Minibinder design against a MaoC-like dehydratase domain

The target is the N-terminal of MaoC-like dehydratase domain-containing protein from a Rhodobiaceae bacterium.

Target sequence: MLNLNAINYEFPGDSFIIDKKTNELVSLSTGKQTSINIDNNDSHQIFSLIAMSHSGISLDELFKLLDFDVSKGPMLGQCDISFNSKIMLNQKYDVKGRIISLDHKKSKKIGDIDIVKFVVEIILEKEKIVSAEYTLILPC

Starting binder sequence: MVTVKITYRLRRNGKPIEISREADSPFVPLGGSWEVFEARAEKTLALAFDELQEFGADDVTEIRIVFPLEDR

All structures and effects described here come from computer modelling and, though plausible, have not been checked by experiment.

Step 1. A41L/E70G gives higher predicted affinity. In the binder's helix, A41 makes no steady contact, whereas the longer L41 reaches target L49. G70, in the tail, gives up a salt bridge with target K109. Binder E38 gains contacts with target L49 and the M52 backbone, while binder E62 leaves target S82 and sits near the like-charged D80. The added hydrophobic packing probably outweighs the lost charge pair. Both changes enter the parent sequence.

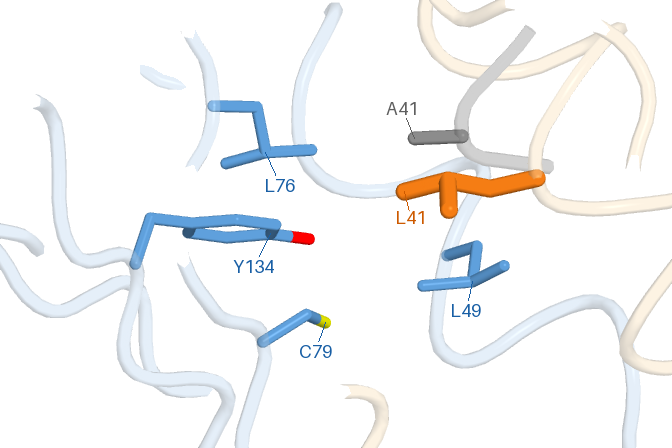
A41L with target L49, L76, C79 and Y134, showing the old side chain in gray, the new one in orange and target residues in blue. Here and below, any dashes link polar atoms that lie close in one sampled model; the text goes by what most predictions agree on, which may be fewer bonds.

Step 2. With W34Q/E38L/F49L, all in the helix, predicted affinity is higher. W34 lies against target M52, S58, L59 and F118; Q34 keeps the M52 contact and hydrogen bonds to the M52 and L59 backbone. L38 trades glutamate's hydrogen bonds for packing alone on target M52 and S53. Binder L49 keeps target Q45 and I46 but loses F83. Binder L41 now also reaches target C79 and Y134, so smaller side chains may let the helix settle closer. All three changes are kept.

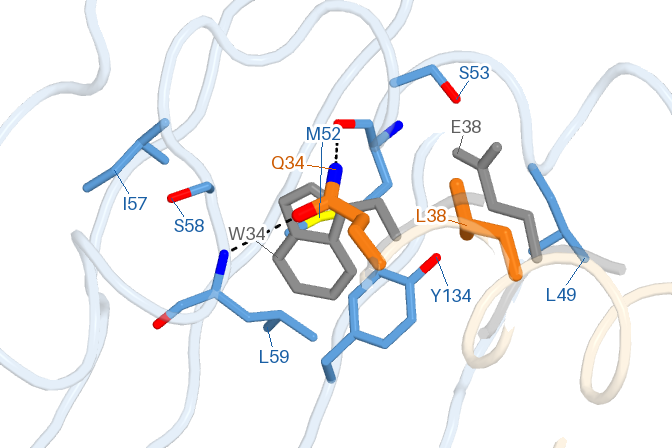
W34Q and E38L with target L49, M52, S53, I57, S58, L59 and Y134.

Step 3. L30M/L45R leaves predicted affinity much lower, and the binder shifts on the target. Loop residue L30 packs against target P74, M75, L76 and L136, but M30 finds no steady partner. In the helix, R45 keeps target L49 and hydrogen bonds to S53, but loses I46 and I81. A charged group probably suits that hydrophobic patch poorly, though either change could be responsible. The parent sequence stays.

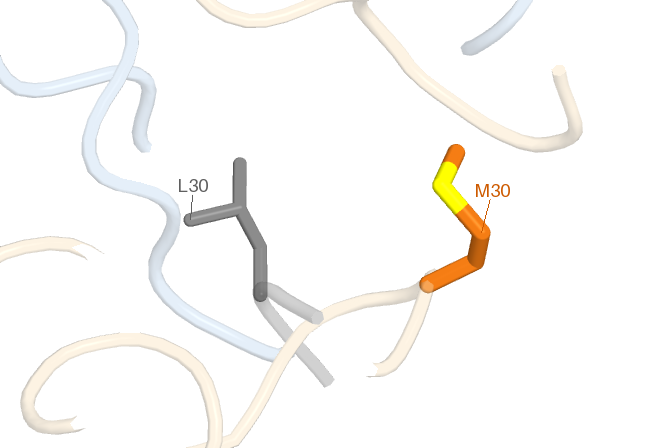
L30M, with the old binder laid onto the new pose and no target residue near enough to draw.

Step 4. Predicted affinity is lower for L38F/D50G/L52V, so it is not kept. F38 still touches target M52 and exchanges S53 for L59. Binder D50 only grazes the target, but glycine there may destabilize the helix. Shortening binder L52 to valine removes its contact with target I36.

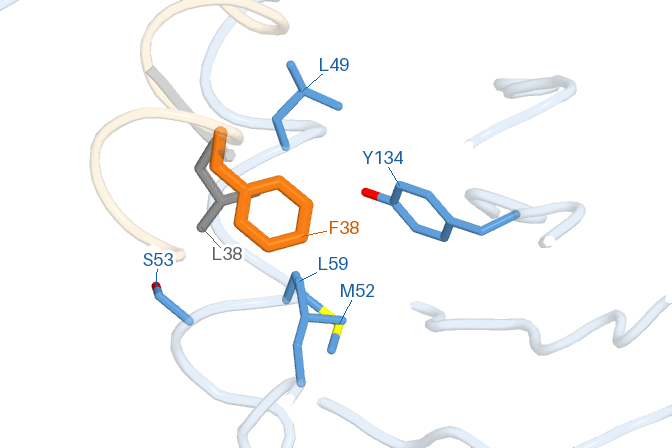
L38F with target L49, M52, S53, L59 and Y134.

Step 5. Q34W/L38E/L69P has much lower predicted affinity and is discarded. W34 regains broad contact with the target, including L59, L62 and F118, and E38 again hydrogen bonds to the target backbone at M52 and S53. In the tail, P69 loses leucine's packing on target I137. Binder F37 also loses target L59, suggesting that a bulky residue can add contacts at a neighbor's expense.

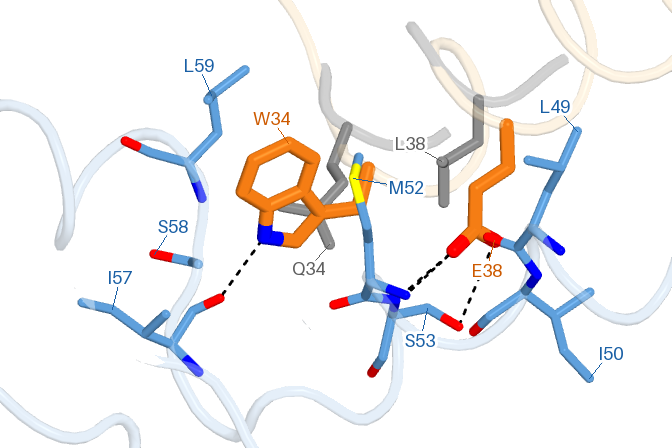
Q34W and L38E with target L49, I50, M52, S53, I57, S58 and L59.

Step 6. Q34W/E62S lowers predicted affinity. On the binder's third strand, S62 removes the like-charge pairing with target D80 but makes little contact itself. W34 replaces glutamine's hydrogen bonds with wider packing and a bond to the target I57 backbone, and binder F37 again loses target L59. This recurring loss hints that tryptophan crowds the site. The parent sequence is unchanged.

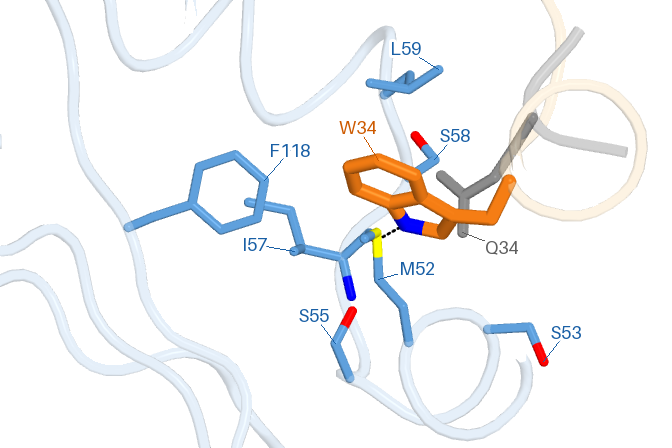
Q34W with target M52, S53, S55, I57, S58, L59 and F118.

Step 7. For D58S/E62I, predicted affinity is much lower, and neither change is kept. S58 loses a backbone hydrogen bond with target N37. I62 removes the charge near target D80, and it and binder V60 form backbone hydrogen bonds with target Q45. Meanwhile, binder F37 and L41 both lose target Y134. The strand changes seem to disturb the helix too, and removing the repulsion does not compensate.

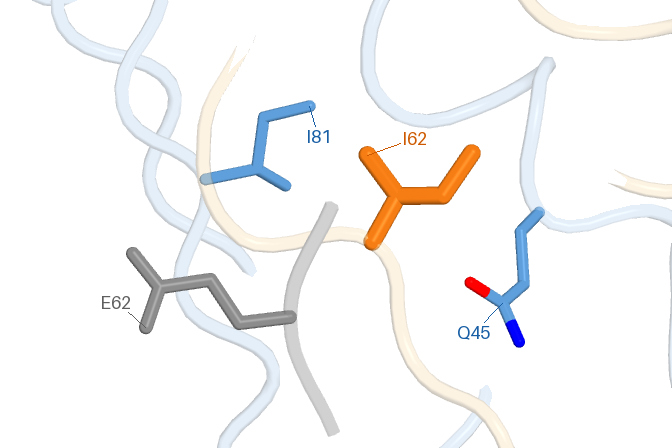
E62I with target Q45 and I81, the old binder laid onto the new pose.

Step 8. T61I leaves predicted affinity about the same. Threonine and isoleucine both hydrogen bond to target F83 from backbone to backbone, and both are beta-branched residues suited to a strand. The side chain appears to matter little for this swap. The parent sequence retains T61.

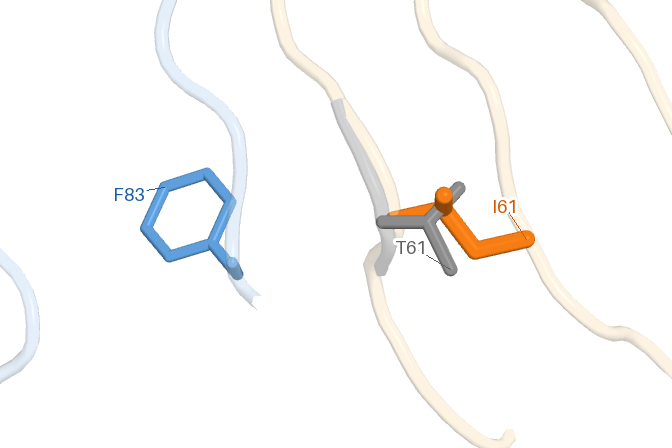
T61I beside target F83.

Step 9. L30F/Q53D/D59T results in lower predicted affinity and is set aside. F30 keeps target P74 and M75 but loses L76 and L136, so the ring may fit less well than leucine. At the end of the helix, D53 trades packing on target T34 for a salt bridge with K32. T59 loses only glancing contacts. The new salt bridge is not enough to lift the combination.

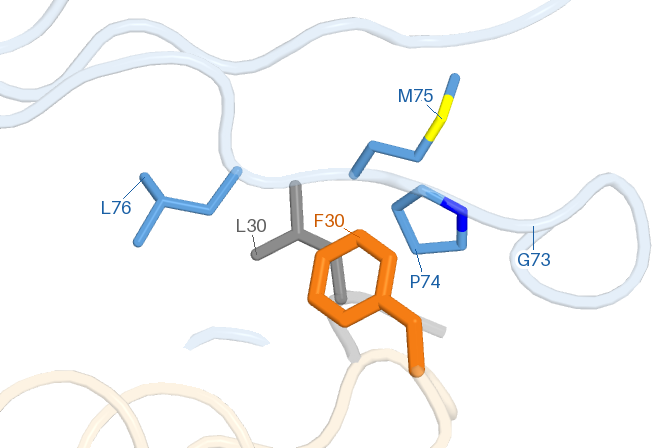
L30F with target G73, P74, M75 and L76, the old binder laid onto the new pose.

Step 10. Predicted affinity drops with L52V/F67L, and the parent sequence stands. V52 again fails to reach target I36. On the strand, L67 preserves phenylalanine's contacts with target L76 and G77, including the backbone hydrogen bond, though with less surface to bury. Binder F37 also loses target Y134. The cost cannot be assigned to either shortened side chain alone.

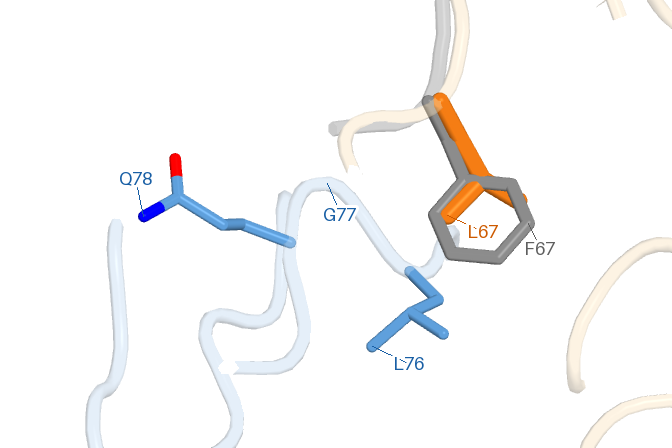
F67L with target L76, G77 and Q78.

Step 11. I63V alone makes predicted affinity much lower, and it is dropped. Like isoleucine, V63 pairs with the target I81 backbone and packs against F83. Elsewhere, binder Q34 loses its hydrogen bond to target M52, and binder L52 loses target I36. These contacts do not explain so large an effect; the missing methyl group may leave a cavity at the interface or within the binder.

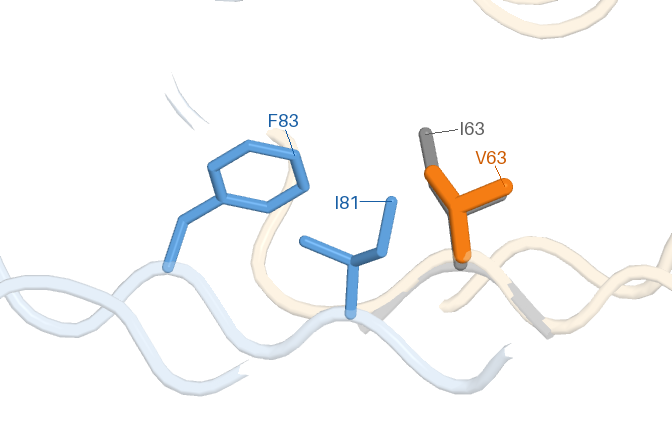
I63V with target I81 and F83.

Step 12. L49D/R72M yields lower predicted affinity. Binder L49 packs on target Q45 and I46, whereas the short, charged D49 only brushes K32, H44 and Q45. Binder L45 also loses target I46. At the C terminus, M72 gains packing on target S107 and I110 and a backbone hydrogen bond with K105. These tail contacts apparently cannot replace the helix packing. Neither change is carried forward.

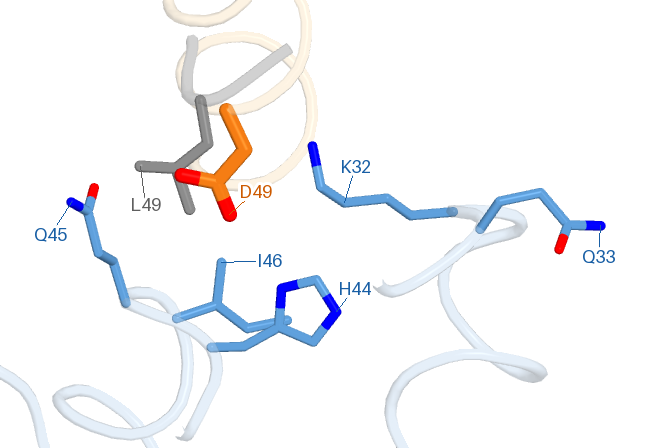
L49D with target K32, Q33, H44, Q45 and I46.

Step 13. With L49M/A57G/D58N, predicted affinity is much lower, so the parent sequence remains. M49 keeps leucine's contacts with target Q45 and I46. G57 loses a slight contact with target I36, and N58 loses the backbone hydrogen bond with target N37. As in step 7, replacing D58 accompanies a large drop, which suggests a role in shaping the turn from helix to strand.

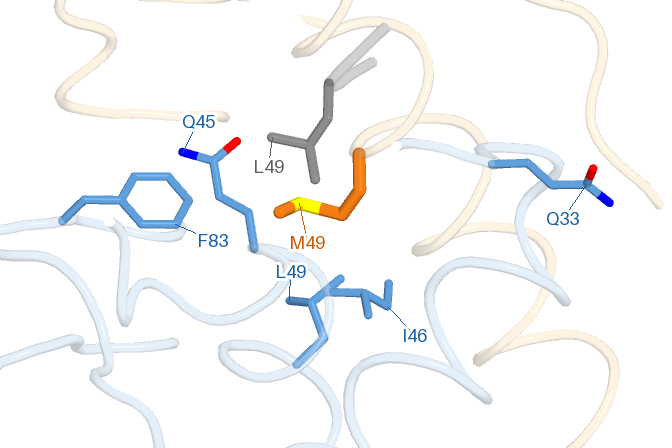
L49M with target Q33, Q45, I46, L49 and F83.

Step 14. L30F/E42I/I65R brings much lower predicted affinity and a shifted pose. F30 leaves leucine's site and touches target S71 instead. I42 keeps target I46 and exchanges L49 for I50. R65 loses the backbone hydrogen bond with target C79, in the middle of the strand pairing. A long, charged side chain there plausibly disrupts the shared sheet. The variant is discarded.

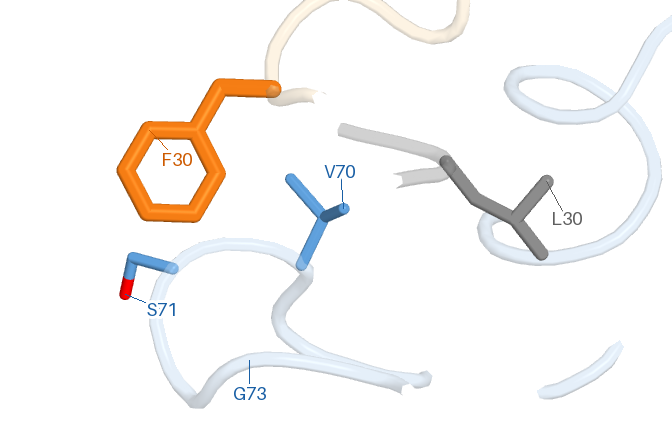
L30F with target V70, S71 and G73, the old binder laid onto the new pose.

Step 15. D59H/E62D makes little difference to predicted affinity. H59 gives up faint contacts with target I36, N37 and K86. D62 hydrogen bonds to target S82 and no longer sits close to D80, but binder Q34 and L38 lose contacts with target M52 and S53, respectively. Gains and losses may cancel, and the parent sequence stays.

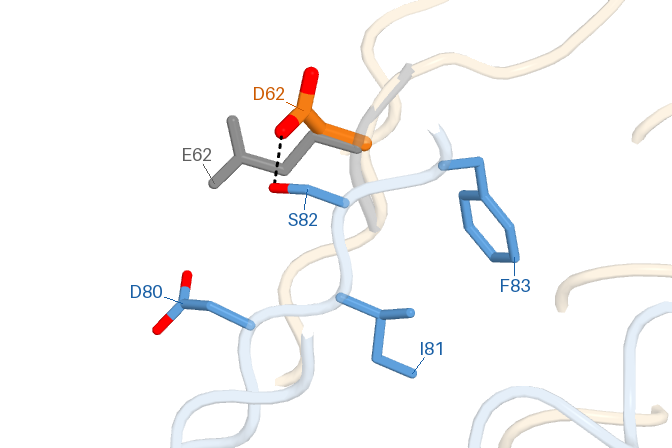
E62D with target D80, I81, S82 and F83.

Step 16. E42M gives higher predicted affinity. E42 lies against target I46 and L49; M42 keeps both and adds I50. Methionine offers similar reach without the charge, which likely suits this hydrophobic face of the target helix. Binder L30 and Q34 gain packing on target L59, and binder F37 on M52, although binder V28 and L30 lose target L76. M42 joins the parent sequence.

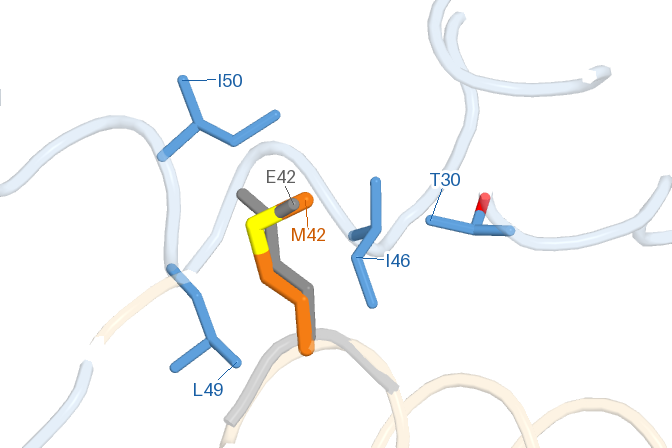
E42M with target T30, I46, L49 and I50.

Step 17. Predicted affinity is much lower for F37M/L69P, which is not kept. The F37 ring spans target M52, L59, L76 and Y134, while M37 holds only L59 and L76. P69 again loses target I137, and binder L30 loses target L59 and F63. Both changes remove hydrophobic packing, so both may contribute.

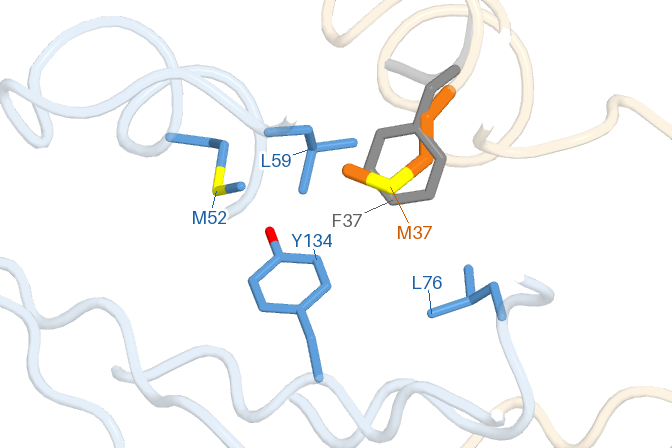
F37M with target M52, L59, L76 and Y134.

Step 18. F37M/Q53E/V60I makes predicted affinity much lower and is set aside. M37 keeps target L59, L76 and Y134 but loses M52. E53 forms a salt bridge with target K32, and I60 packs on target F83 as valine does. Binder L30 again loses target F63. F37M is common to this step and the previous one, suggesting that a flexible chain fills this site less well than the ring.

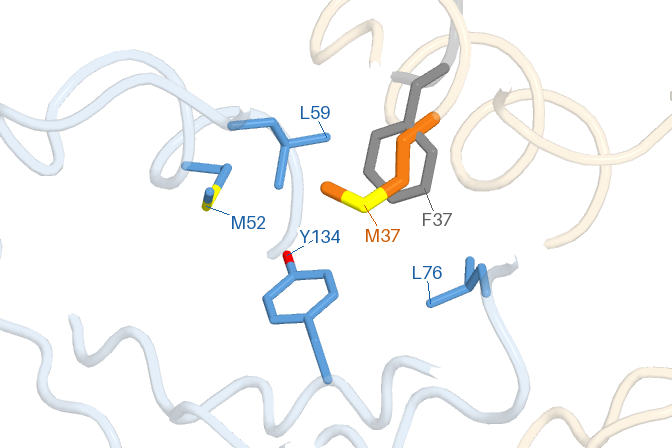
F37M among target M52, L59, L76 and Y134.

The best design comes from step 16 and carries W34Q/E38L/A41L/E42M/F49L/E70G. Its modelled interface is confident, and its predicted affinity is much higher than that of the starting binder.

Final binder sequence: MVTVKITYRLRRNGKPIEISREADSPFVPLGGSQEVFLARLMKTLALALDELQEFGADDVTEIRIVFPLGDR

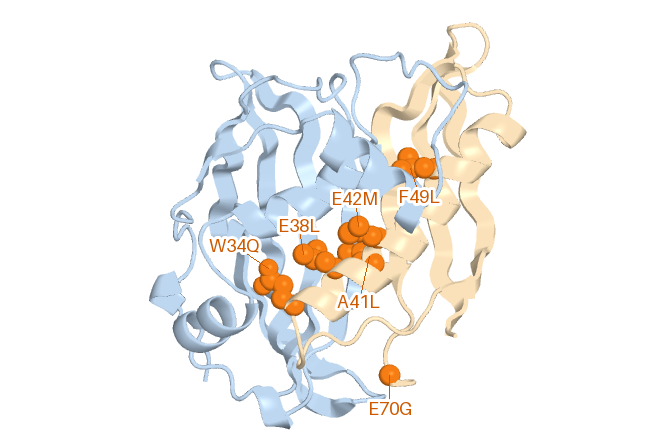
The final complex, with the target in pale blue, the binder in pale orange and side chains that differ from the start as orange spheres.

The predictions favor a binder that extends the target's sheet and lays a hydrophobic helix beside it. Binder T61, I63, I65 and F67 pair through their backbones with target F83, I81, C79 and G77, and binder R64 forms a salt bridge with target D80. Position 61 tolerates isoleucine, but position 63 strongly prefers isoleucine to valine.

On the helix, the predictions favor an aromatic ring at 37, leucines at 38, 41, 45, 49 and 52, and methionine at 42. Much of this face covers target I46, L49, I50, M52, L59, L76 and Y134. Glutamine at 34 supplies a hydrogen bond to the target backbone. In the binder's loops, L30 packs around target P74 and M75, and L69 against target I137. Only I63V and E42M isolate a clear effect, so the other preferences are inferred from combined changes and contacts.

The predictions argue against charges at binder positions 45, 49 and 65, tryptophan at 34, methionine at 37, valine at 52, proline at 69, and replacing L30 or D58. Peripheral salt bridges to target K32 or K109 appear to count for less than well-fitted hydrophobic packing and intact strand pairing.